# Maturing a Nanobody Against an Acyl-CoA Thioesterase

The surface that the binder covers is crowded with arginines, broken up by a few acidic residues and some greasy and aromatic ones. It belongs to an acyl-CoA thioesterase from an unclassified Sarcina, and the binder is a nanobody. Binding outcomes here are read from interfaces in predicted structures, so structures and outcomes alike are computed, not measured.

Target sequence: MIEEEMMLKETVIQKANAFSAYNHIEMTVVKKDYAEVRLELVPESMNFRGTVHGGAYFTMADMCSGIVCRTDGRSYATQHASVEYLRAADGGVLTGRGRVIHRGRTSCVVEVRITTEEDKLVFIGTFQFACIGDKTKMVLPH
Starting nanobody: QVQLQESGGGLVQAGGSLRLSCAASGSRFSLKYVGWYRQAPGKQREFVAISDKSEDFEAGSVKGRFTISRDNAKNTVYLQMNSLEPEDTAVYYCNVGGRVSHYWGQGTQVTVSA

Modelled complex:
């Protein structure tokens, strides 16, 4: 499957994913076993201390890992995630980069790293998915 | 192409120490991010330690016991493991790269006996 086809398929899926758009998270790169997402930070992304909310990191990583696992065309459900919050951030743009670290018959494990514009790590997560079907089911556009 | 070779694993008694090495070879690769992961039998691969050149980070389960380091002149990454416990038994994998391209080693076995 060529990258343009992967990007188009994920665009349809992400139109049905209003939660990511509500959090200002956008998909920027999709290719086999890899994806990038971008979060432009706004005041609503922050916790009460004025640093990025832990939930914003997690939402960004969850979206990115889901895109990555679906790049083989199959359907997946999240089973487990293990995350480390490494560094605070308070503005600018975050980039999430996800990669498959294991893909099997019934499972896929994706690592996501989130960095600042200065390439400093703020978050690392490992997401485990169960394969639940041979094809990704999509919500058709209206 | 980048090739990674881990070494330094083996059998050690609880409370002991080991130092893992990961030698990177090949051209045109980055040691911007260097890290260690591990996988115990029947479990998923898990984060152990990573460095982005500015700071080093260890997983909570190994914090204070494991230290990542690097020697950029030798293209080598290290993991110093102290106060080893039987729960640290796993295959340990080296990971190196830049923003986009990451490379994994083949793994080295660490076994900690009671």
């Amino acid at each position: 499957m060529i990258e343009e086809e992967m990007m188009l398929k994920e665009t349809v899926i992400q139109k049905a994913n209003a939660f990511s758009a509500y959090n200002h998270i956008e998909m920027t790169v999709v290719k086999k076993d890899y994806a990038e997402v971008r979060l432009e930070l706004v005041p609503e992304s922050m916790n009460f201390r004025g640093t990025v909310h832990g939930g914003a990191y997690f939402t960004m990583a969850d979206m990115c890992s889901g895109i990555v696992c679906r790049t083989d065309g199959r359907s997946y459900a999240t089973q487990h995630a293990s995350v480390e919050y490494l560094r605070a951030a308070d503005g600018g743009v975050l980039t999430g980069r996800g990669r498959v670290i294991h893909r099997g018959r019934t499972s896929c494990v994706v690592e996501v790293r989130i960095t600042t514009e200065e390439d400093k790590l703020v978050f690392i997560g490992t997401f485990q998915f169960a394969c639940i079907g041979d094809k990704t089911k999509m919500v058709l556009p209206h | 192409q980048v090739q990674l070779q881990e070494s330094g694993g083996g059998l050690v008694q609880a409370g002991g120490s080991l130092r893992l090495s990961c030698a990177a070879s090949g051209s045109r690769f980055s040691l911007k991010y260097v890290g260690w992961y591990r996988q115990a039998p029947g479990k998923q691969r898990e984060f152990v330690a990573i460095s982005d050149k500015s700071e080093d980070f260890e997983a909570g389960s190994v914090k204070g016991r494991f230290t990542i380091s690097r020697d950029n002149a030798k293209n080598t990454v290290y993991l110093q493991m102290n106060s080893l416990e039987p729960e640290d038994t796993a295959v340990y994998y080296c990971n190196v790269g830049g923003r986009v391209s990451h490379y994994w080693g083949q793994g080295t076995q660490v076994t900690v006996s009671a």

Residues are numbered sequentially along each chain. On the target, Arg87, Arg97, Arg99 and Arg113 supply positive charge, Glu84, Glu111 and Asp119 supply negative charge, and Tyr34, Ile101, Leu121 and Ile124 offer places to pack. In the starting model, binder Asp52 and Glu55 pair with target Arg87, Phe57 lies against Leu86 and Arg87, and His102 sits between Arg99 and Arg113. Each mutant below is compared with the parent, the best design so far.

## 1. Phe29 to Ile, Ser54 to Gly

Phe29, in CDR1, has no steady contact with the target. Ser54, in CDR2, hydrogen-bonds to target Lys120. Entry for this pair of changes: relative to the parent, predicted binding deteriorates sharply, and the parent stays. The model does not place the mutant reliably, so its contacts cannot be read. Glycine has no side chain to reach Lys120, which may contribute.

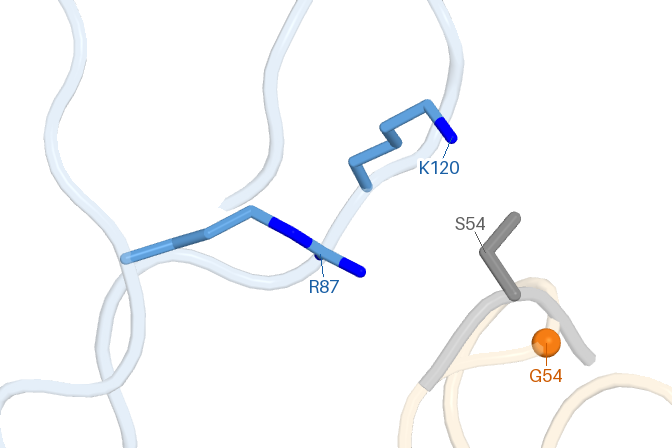
Ser54 to Gly laid onto the parent's pose, with the old side chain in gray, the new residue in orange and target Arg87 and Lys120 in blue. These views use one predicted model apiece and draw its polar contacts as dashes; the description keeps to bonds found in a majority of the models.

## 2. Glu55 to Asp, His102 to Tyr

Glu55 in CDR2 forms a salt bridge with target Arg87. His102 in CDR3 packs against and hydrogen-bonds to Arg99 and Arg113. As long as both changes are included, the binder is predicted to outbind the parent, and this mutant becomes the new parent. Asp55 keeps the salt bridge, while Tyr102 keeps the packing but not the hydrogen bonds. These contacts alone do not explain the gain; tyrosine's larger aromatic ring may suit the two arginines.

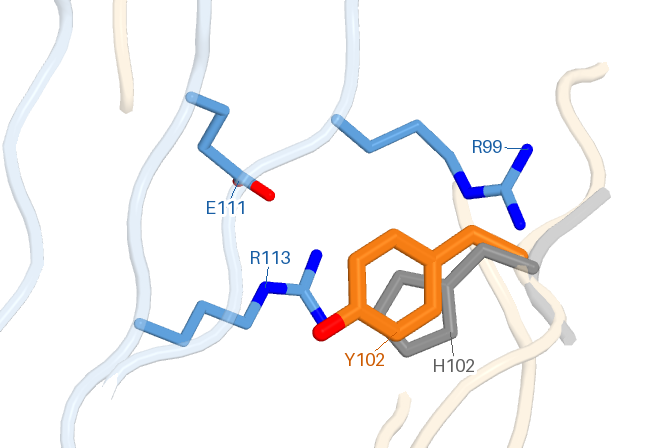
His102 to Tyr beside target Arg99, Glu111 and Arg113.

## 3. Tyr33 to Gly, Asp52 to Glu

The side chain of Tyr33, in CDR1, hydrogen-bonds to the backbone of target Asp119 and packs on Leu121. Asp52, in CDR2, pairs with Arg87 and also reaches Leu121. Status of the two changes: predicted affinity diminished versus the parent, which stays. Gly33 touches nothing steadily, and Glu52 only grazes Leu121, losing the Arg87 salt bridge although its charge is unchanged. The likely cause is this joint loss of contacts, with neither change singled out.

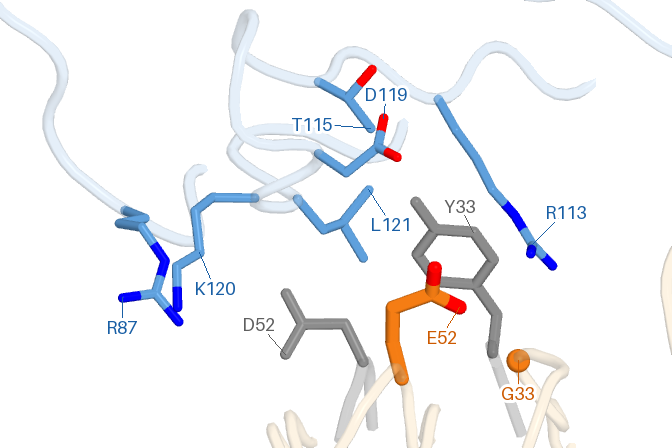
Tyr33 to Gly and Asp52 to Glu near target Arg87, Arg113, Thr115, Asp119, Lys120 and Leu121.

## 4. Ser54 to Thr, Gly97 to Asp

In the current parent, Ser54 makes only slight contact with target Arg87 and Lys120, and Gly97 in CDR3 has no steady partner. Entry for these changes: relative to the parent, predicted binding improves, and the mutant is carried forward. Thr54 now packs on Lys120, and Asp97 forms a salt bridge with target Arg99. Placing a negative charge beside an arginine is a plausible reason, though the threonine arrives with it.

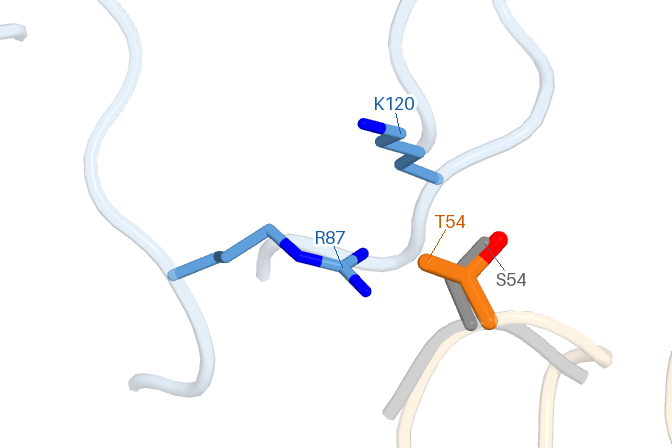
Ser54 to Thr beside target Arg87 and Lys120.

## 5. Lys32 to Gly, Phe57 to Leu, Gly98 to Asp, Ser101 to Glu

Lys32 in CDR1 packs on target Asp119 and forms a salt bridge with it. Phe57 in CDR2 covers Leu86 and Arg87, while Gly98 and Ser101 in CDR3 brush Arg99. As long as all four changes are included, the binder is expected to underperform the parent by a wide margin, and the parent stays. Leu57 still covers the same residues, but Gly32, Asp98 and Glu101 find no steady contact. Losing the lysine's charge opposite Asp119 may hurt, though four changes share the result.

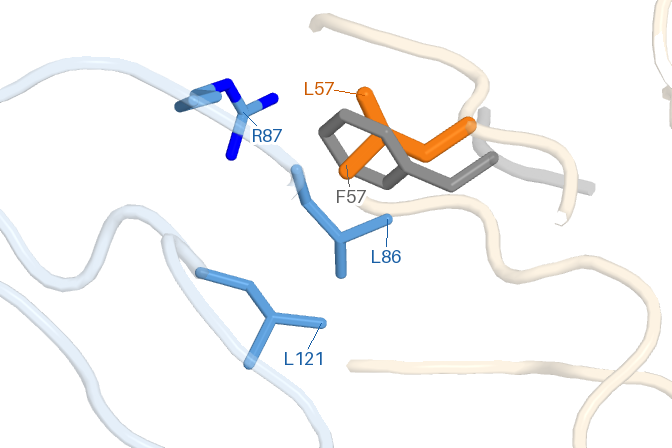
Phe57 to Leu against target Leu86, Arg87 and Leu121.

## 6. Phe29 to Ile, Thr54 to Ile, Val100 to Pro, Ser101 to Val

Phe29 still has no steady contact. Thr54 packs on target Lys120, Val100 in CDR3 packs on Tyr34, and Ser101 brushes Arg99. Status of the four changes: predicted affinity improved over the parent, so this mutant becomes the new parent. Ile54 and Pro100 hold the same packing, and the backbone of Pro100 hydrogen-bonds to target Arg99. Ile29 and Val101 have no steady contact. Binder Arg99 regains a salt bridge with target Asp119, a possible reason, but the credit cannot be divided.

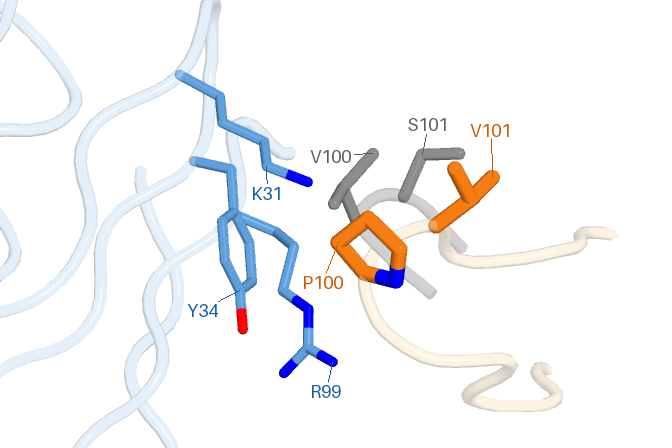
Val100 to Pro and Ser101 to Val near target Lys31, Tyr34 and Arg99.

## 7. Ile54 to Leu, Tyr102 to Phe

Ile54 packs on target Lys120. Tyr102 packs on Arg99, Ile101 and Arg113, and hydrogen-bonds to Glu111 and Arg113. Entry for this pair: relative to the parent, predicted binding deteriorates, and the parent stays. Leu54 keeps its packing. Phe102 still lies on Arg99 and Arg113 but loses Ile101 and both hydrogen bonds. Phenylalanine lacks tyrosine's hydroxyl, which probably matters between these charged residues.

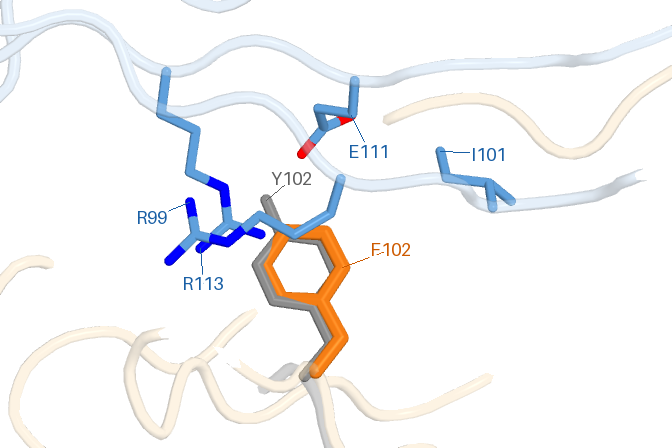
Tyr102 to Phe beside target Arg99, Ile101, Glu111 and Arg113.

## 8. Asp52 to Ser, Asp97 to Tyr

Asp52 forms a salt bridge with target Arg87 and also contacts Leu121. Asp97 forms salt bridges with Arg99 and Arg113. As long as both changes are included, the binder is predicted to underperform the parent heavily, and the parent stays. The mutant's pose is too uncertain to show new contacts. Both changes remove a negative charge that faces arginines, a likely reason for the drop.

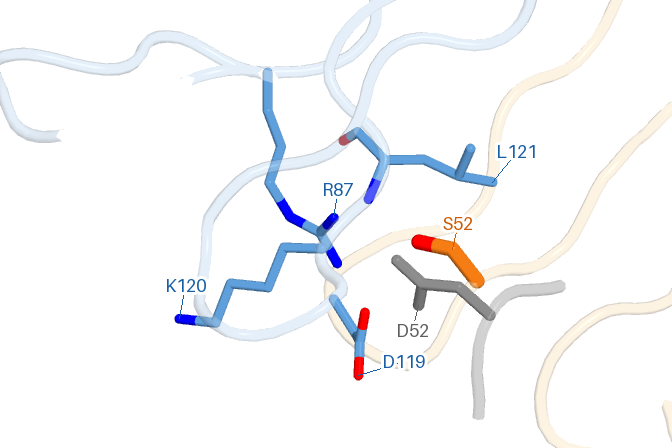
Asp52 to Ser laid onto the parent's pose, with target Arg87, Asp119, Lys120 and Leu121.

## 9. Asp55 to Glu, Asp97 to Glu, Arg99 to Thr, Tyr102 to Leu

Asp55 pairs with target Arg87, and Asp97 with Arg99 and Arg113. Binder Arg99 pairs with Asp119 while sitting close to the like-charged Arg97 and Arg99 of the target. Tyr102 bridges Arg99, Ile101, Glu111 and Arg113. Status of the four changes: predicted affinity diminished versus the parent, which stays. Both glutamates keep their salt bridges, Thr99 turns to Tyr34, and Leu102 touches only Arg99. Because the acidic pairings survive, the trouble more likely lies with Thr99, Leu102 or both.

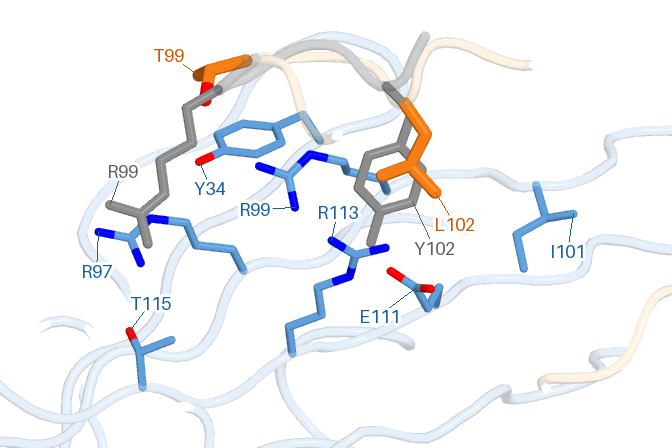
Arg99 to Thr and Tyr102 to Leu near target Tyr34, Arg97, Arg99, Ile101, Glu111, Arg113 and Thr115.

## 10. Ile54 to Leu, Phe57 to Arg

Ile54 packs on target Lys120, and Phe57 on Leu86 and Arg87. Entry for this pair: relative to the parent, predicted binding deteriorates greatly, and the parent stays. Leu54 loses its steady contact. Arg57 still packs on both residues and hydrogen-bonds to the backbone of Leu86, but its positive charge now lies close to that of Arg87. This repulsion is a reasonable suspect.

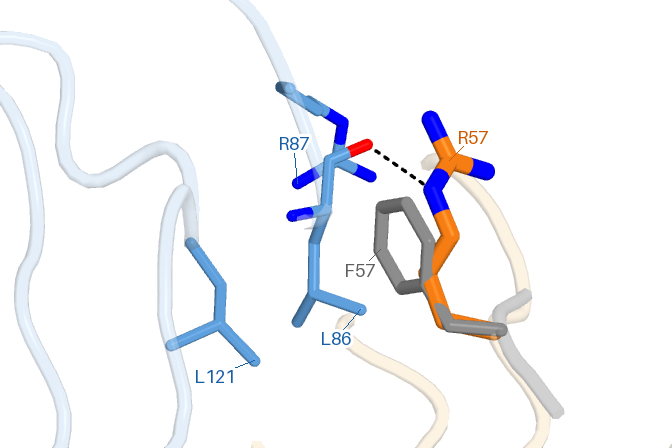
Phe57 to Arg against target Leu86, Arg87 and Leu121.

## 11. Phe57 to Lys, Pro100 to Leu

Phe57 covers target Leu86 and Arg87. Pro100 packs on Tyr34, and its backbone hydrogen-bonds to Arg99. As long as both changes are included, the binder is expected to fall far short of the parent, which stays. No reliable contacts can be read for the mutant. Lysine, like arginine, brings positive charge towards Arg87, though the leucine may share the blame.

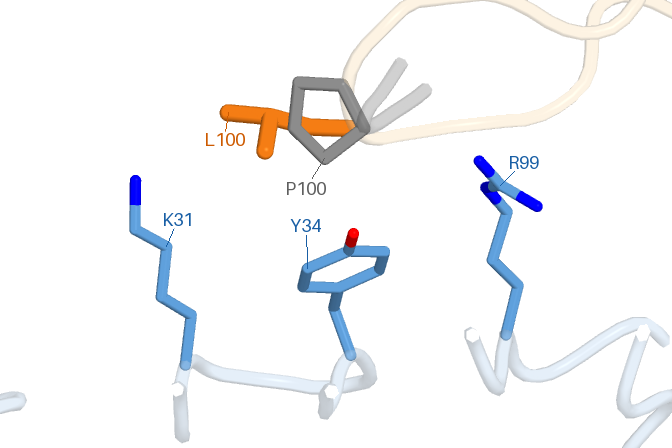
Pro100 to Leu near target Lys31, Tyr34 and Arg99.

## 12. Asp97 to Glu, Tyr102 to Glu

Asp97 forms salt bridges with target Arg99 and Arg113, and Tyr102 contacts Arg99, Ile101, Glu111 and Arg113. Status of the two changes: predicted affinity strongly diminished versus the parent, which stays. The mutant has no dependable pose. Glu102 would bring negative charge near Glu111 and give up the aromatic ring, a possible cause.

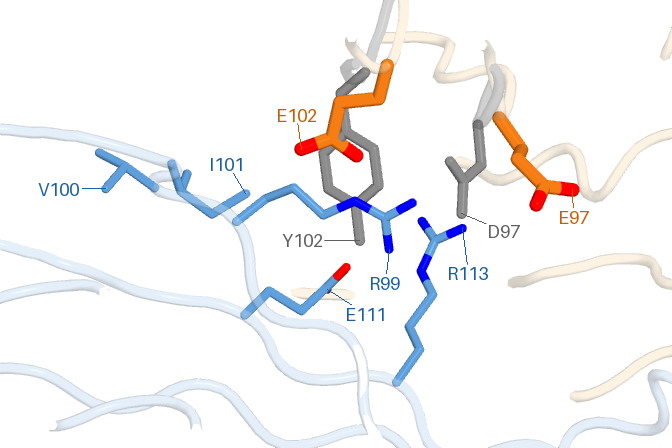
Asp97 to Glu and Tyr102 to Glu laid onto the parent's pose, with target Arg99, Val100, Ile101, Glu111 and Arg113.

## 13. Tyr33 to Phe, Arg99 to Leu

Tyr33 packs on target Thr115, Asp119 and Leu121, and its side chain hydrogen-bonds to the backbone of Asp119. Binder Arg99 pairs with Asp119 and packs on Arg97. Entry for this pair: relative to the parent, predicted binding persists about unchanged, and the parent is kept. Phe33 retains all the packing without the hydrogen bond, while Leu99 barely meets Arg97 and Arg99. Relief from like charge may offset the lost salt bridge.

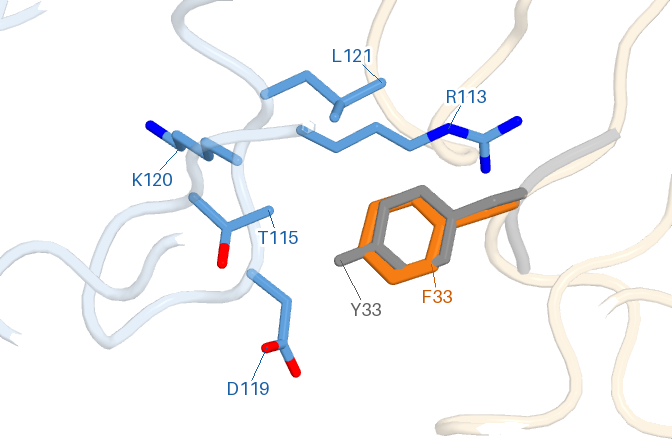
Tyr33 to Phe near target Arg113, Thr115, Asp119, Lys120 and Leu121.

## 14. Pro100 to Ala, Tyr102 to Trp

Pro100 packs on target Tyr34 and hydrogen-bonds to Arg99 through its backbone. Tyr102 packs on Arg99, Ile101 and Arg113, with hydrogen bonds to Glu111 and Arg113. As long as both changes are included, the binder is predicted to trail the parent by a large margin, and the parent stays. Ala100 has no steady contact. Trp102 packs widely but makes no hydrogen bonds, and binder Arg99 loses its salt bridge with Asp119. Lost polar contacts probably outweigh the larger ring.

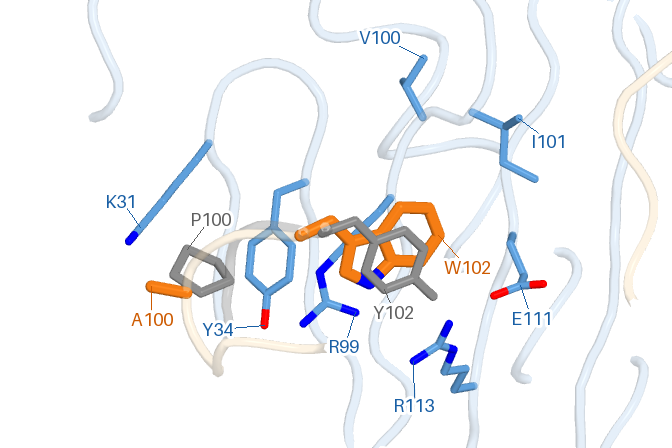
Pro100 to Ala and Tyr102 to Trp near target Lys31, Tyr34, Arg99, Val100, Ile101, Glu111 and Arg113.

## 15. Lys32 to Tyr, Asp52 to Ser, Asp55 to Gly, Phe57 to Tyr

Lys32 packs on target Asp119, Asp52 and Asp55 both form salt bridges with Arg87, and Phe57 covers Leu86 and Arg87. Status of the four changes: predicted affinity much diminished versus the parent, which stays. No trustworthy contacts emerge. Removing both acids that face Arg87 is a likely contributor, but the separate effects stay hidden.

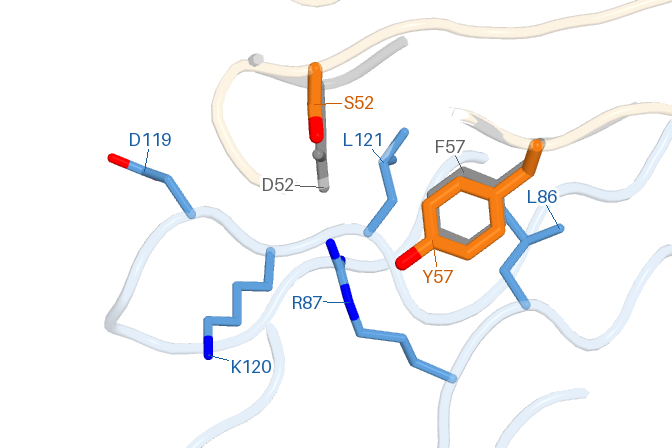
Asp52 to Ser and Phe57 to Tyr laid onto the parent's pose, with target Leu86, Arg87, Asp119, Lys120 and Leu121.

## 16. Ile50 to Ser, Ile54 to Asn

Ile50 in CDR2 packs on target Arg113, Leu121 and Ile124, and Ile54 packs on Lys120. Entry for this pair: relative to the parent, predicted binding deteriorates severely, and the parent stays. Ser50 only grazes Leu121 and Ile124, and Asn54 only grazes Lys120. Two small polar side chains replace greasy ones, so lost packing is the probable reason.

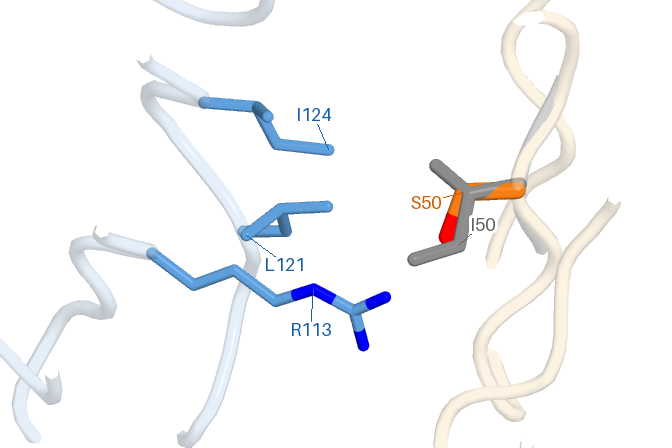
Ile50 to Ser near target Arg113, Leu121 and Ile124.

## The best design

The overall best is the mutant from section 6, which also carries the changes adopted in sections 2 and 4. It is predicted to bind far better than the starting nanobody.

Final nanobody: QVQLQESGGGLVQAGGSLRLSCAASGSRISLKYVGWYRQAPGKQREFVAISDKIDDFEAGSVKGRFTISRDNAKNTVYLQMNSLEPEDTAVYYCNVDGRPVYYWGQGTQVTVSA

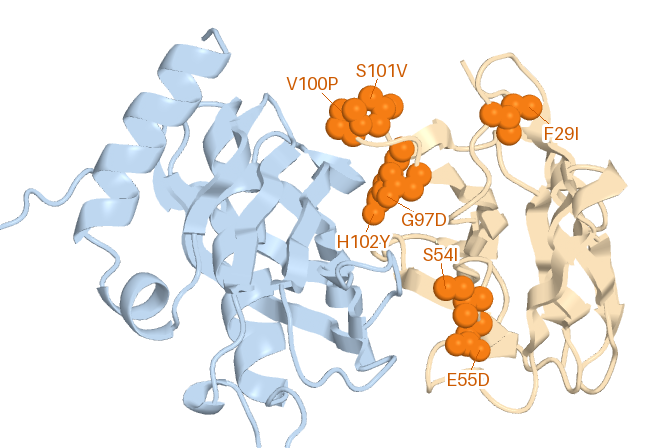
The whole final complex, with the target in pale blue, the binder in pale orange and the side chains that differ from the start as orange spheres.

## What this target wants from a binder

Every mutant combines changes, so these lessons describe what the predictions favor, not the proven effect of any single residue.

Around target Arg87, they favor acids at binder positions 52 and 55, with Phe57 beside them. Every replacement tried for Asp52 or Phe57 sits in a losing mutant. At 55, aspartate and glutamate both keep the salt bridge.

Around Arg99 and Arg113, they favor Asp97 together with Tyr102, an aromatic that also hydrogen-bonds. Phenylalanine, tryptophan, leucine and glutamate at 102 all appear in weaker mutants. Pro100 is the best partner seen for Tyr34, though its own share is unproven.

Greasy side chains suit positions 50 and 54, against Leu121, Ile124 and Lys120; leucine at 54 remains doubtful. At 33, an aromatic ring seems to matter more than its hydroxyl. Lys32 suits Asp119, while binder Arg99 looks replaceable, at least alongside Phe33.

The predictions advise against adding positive charge near Arg87, removing acids that face arginines, or trimming the packing side chains to small ones.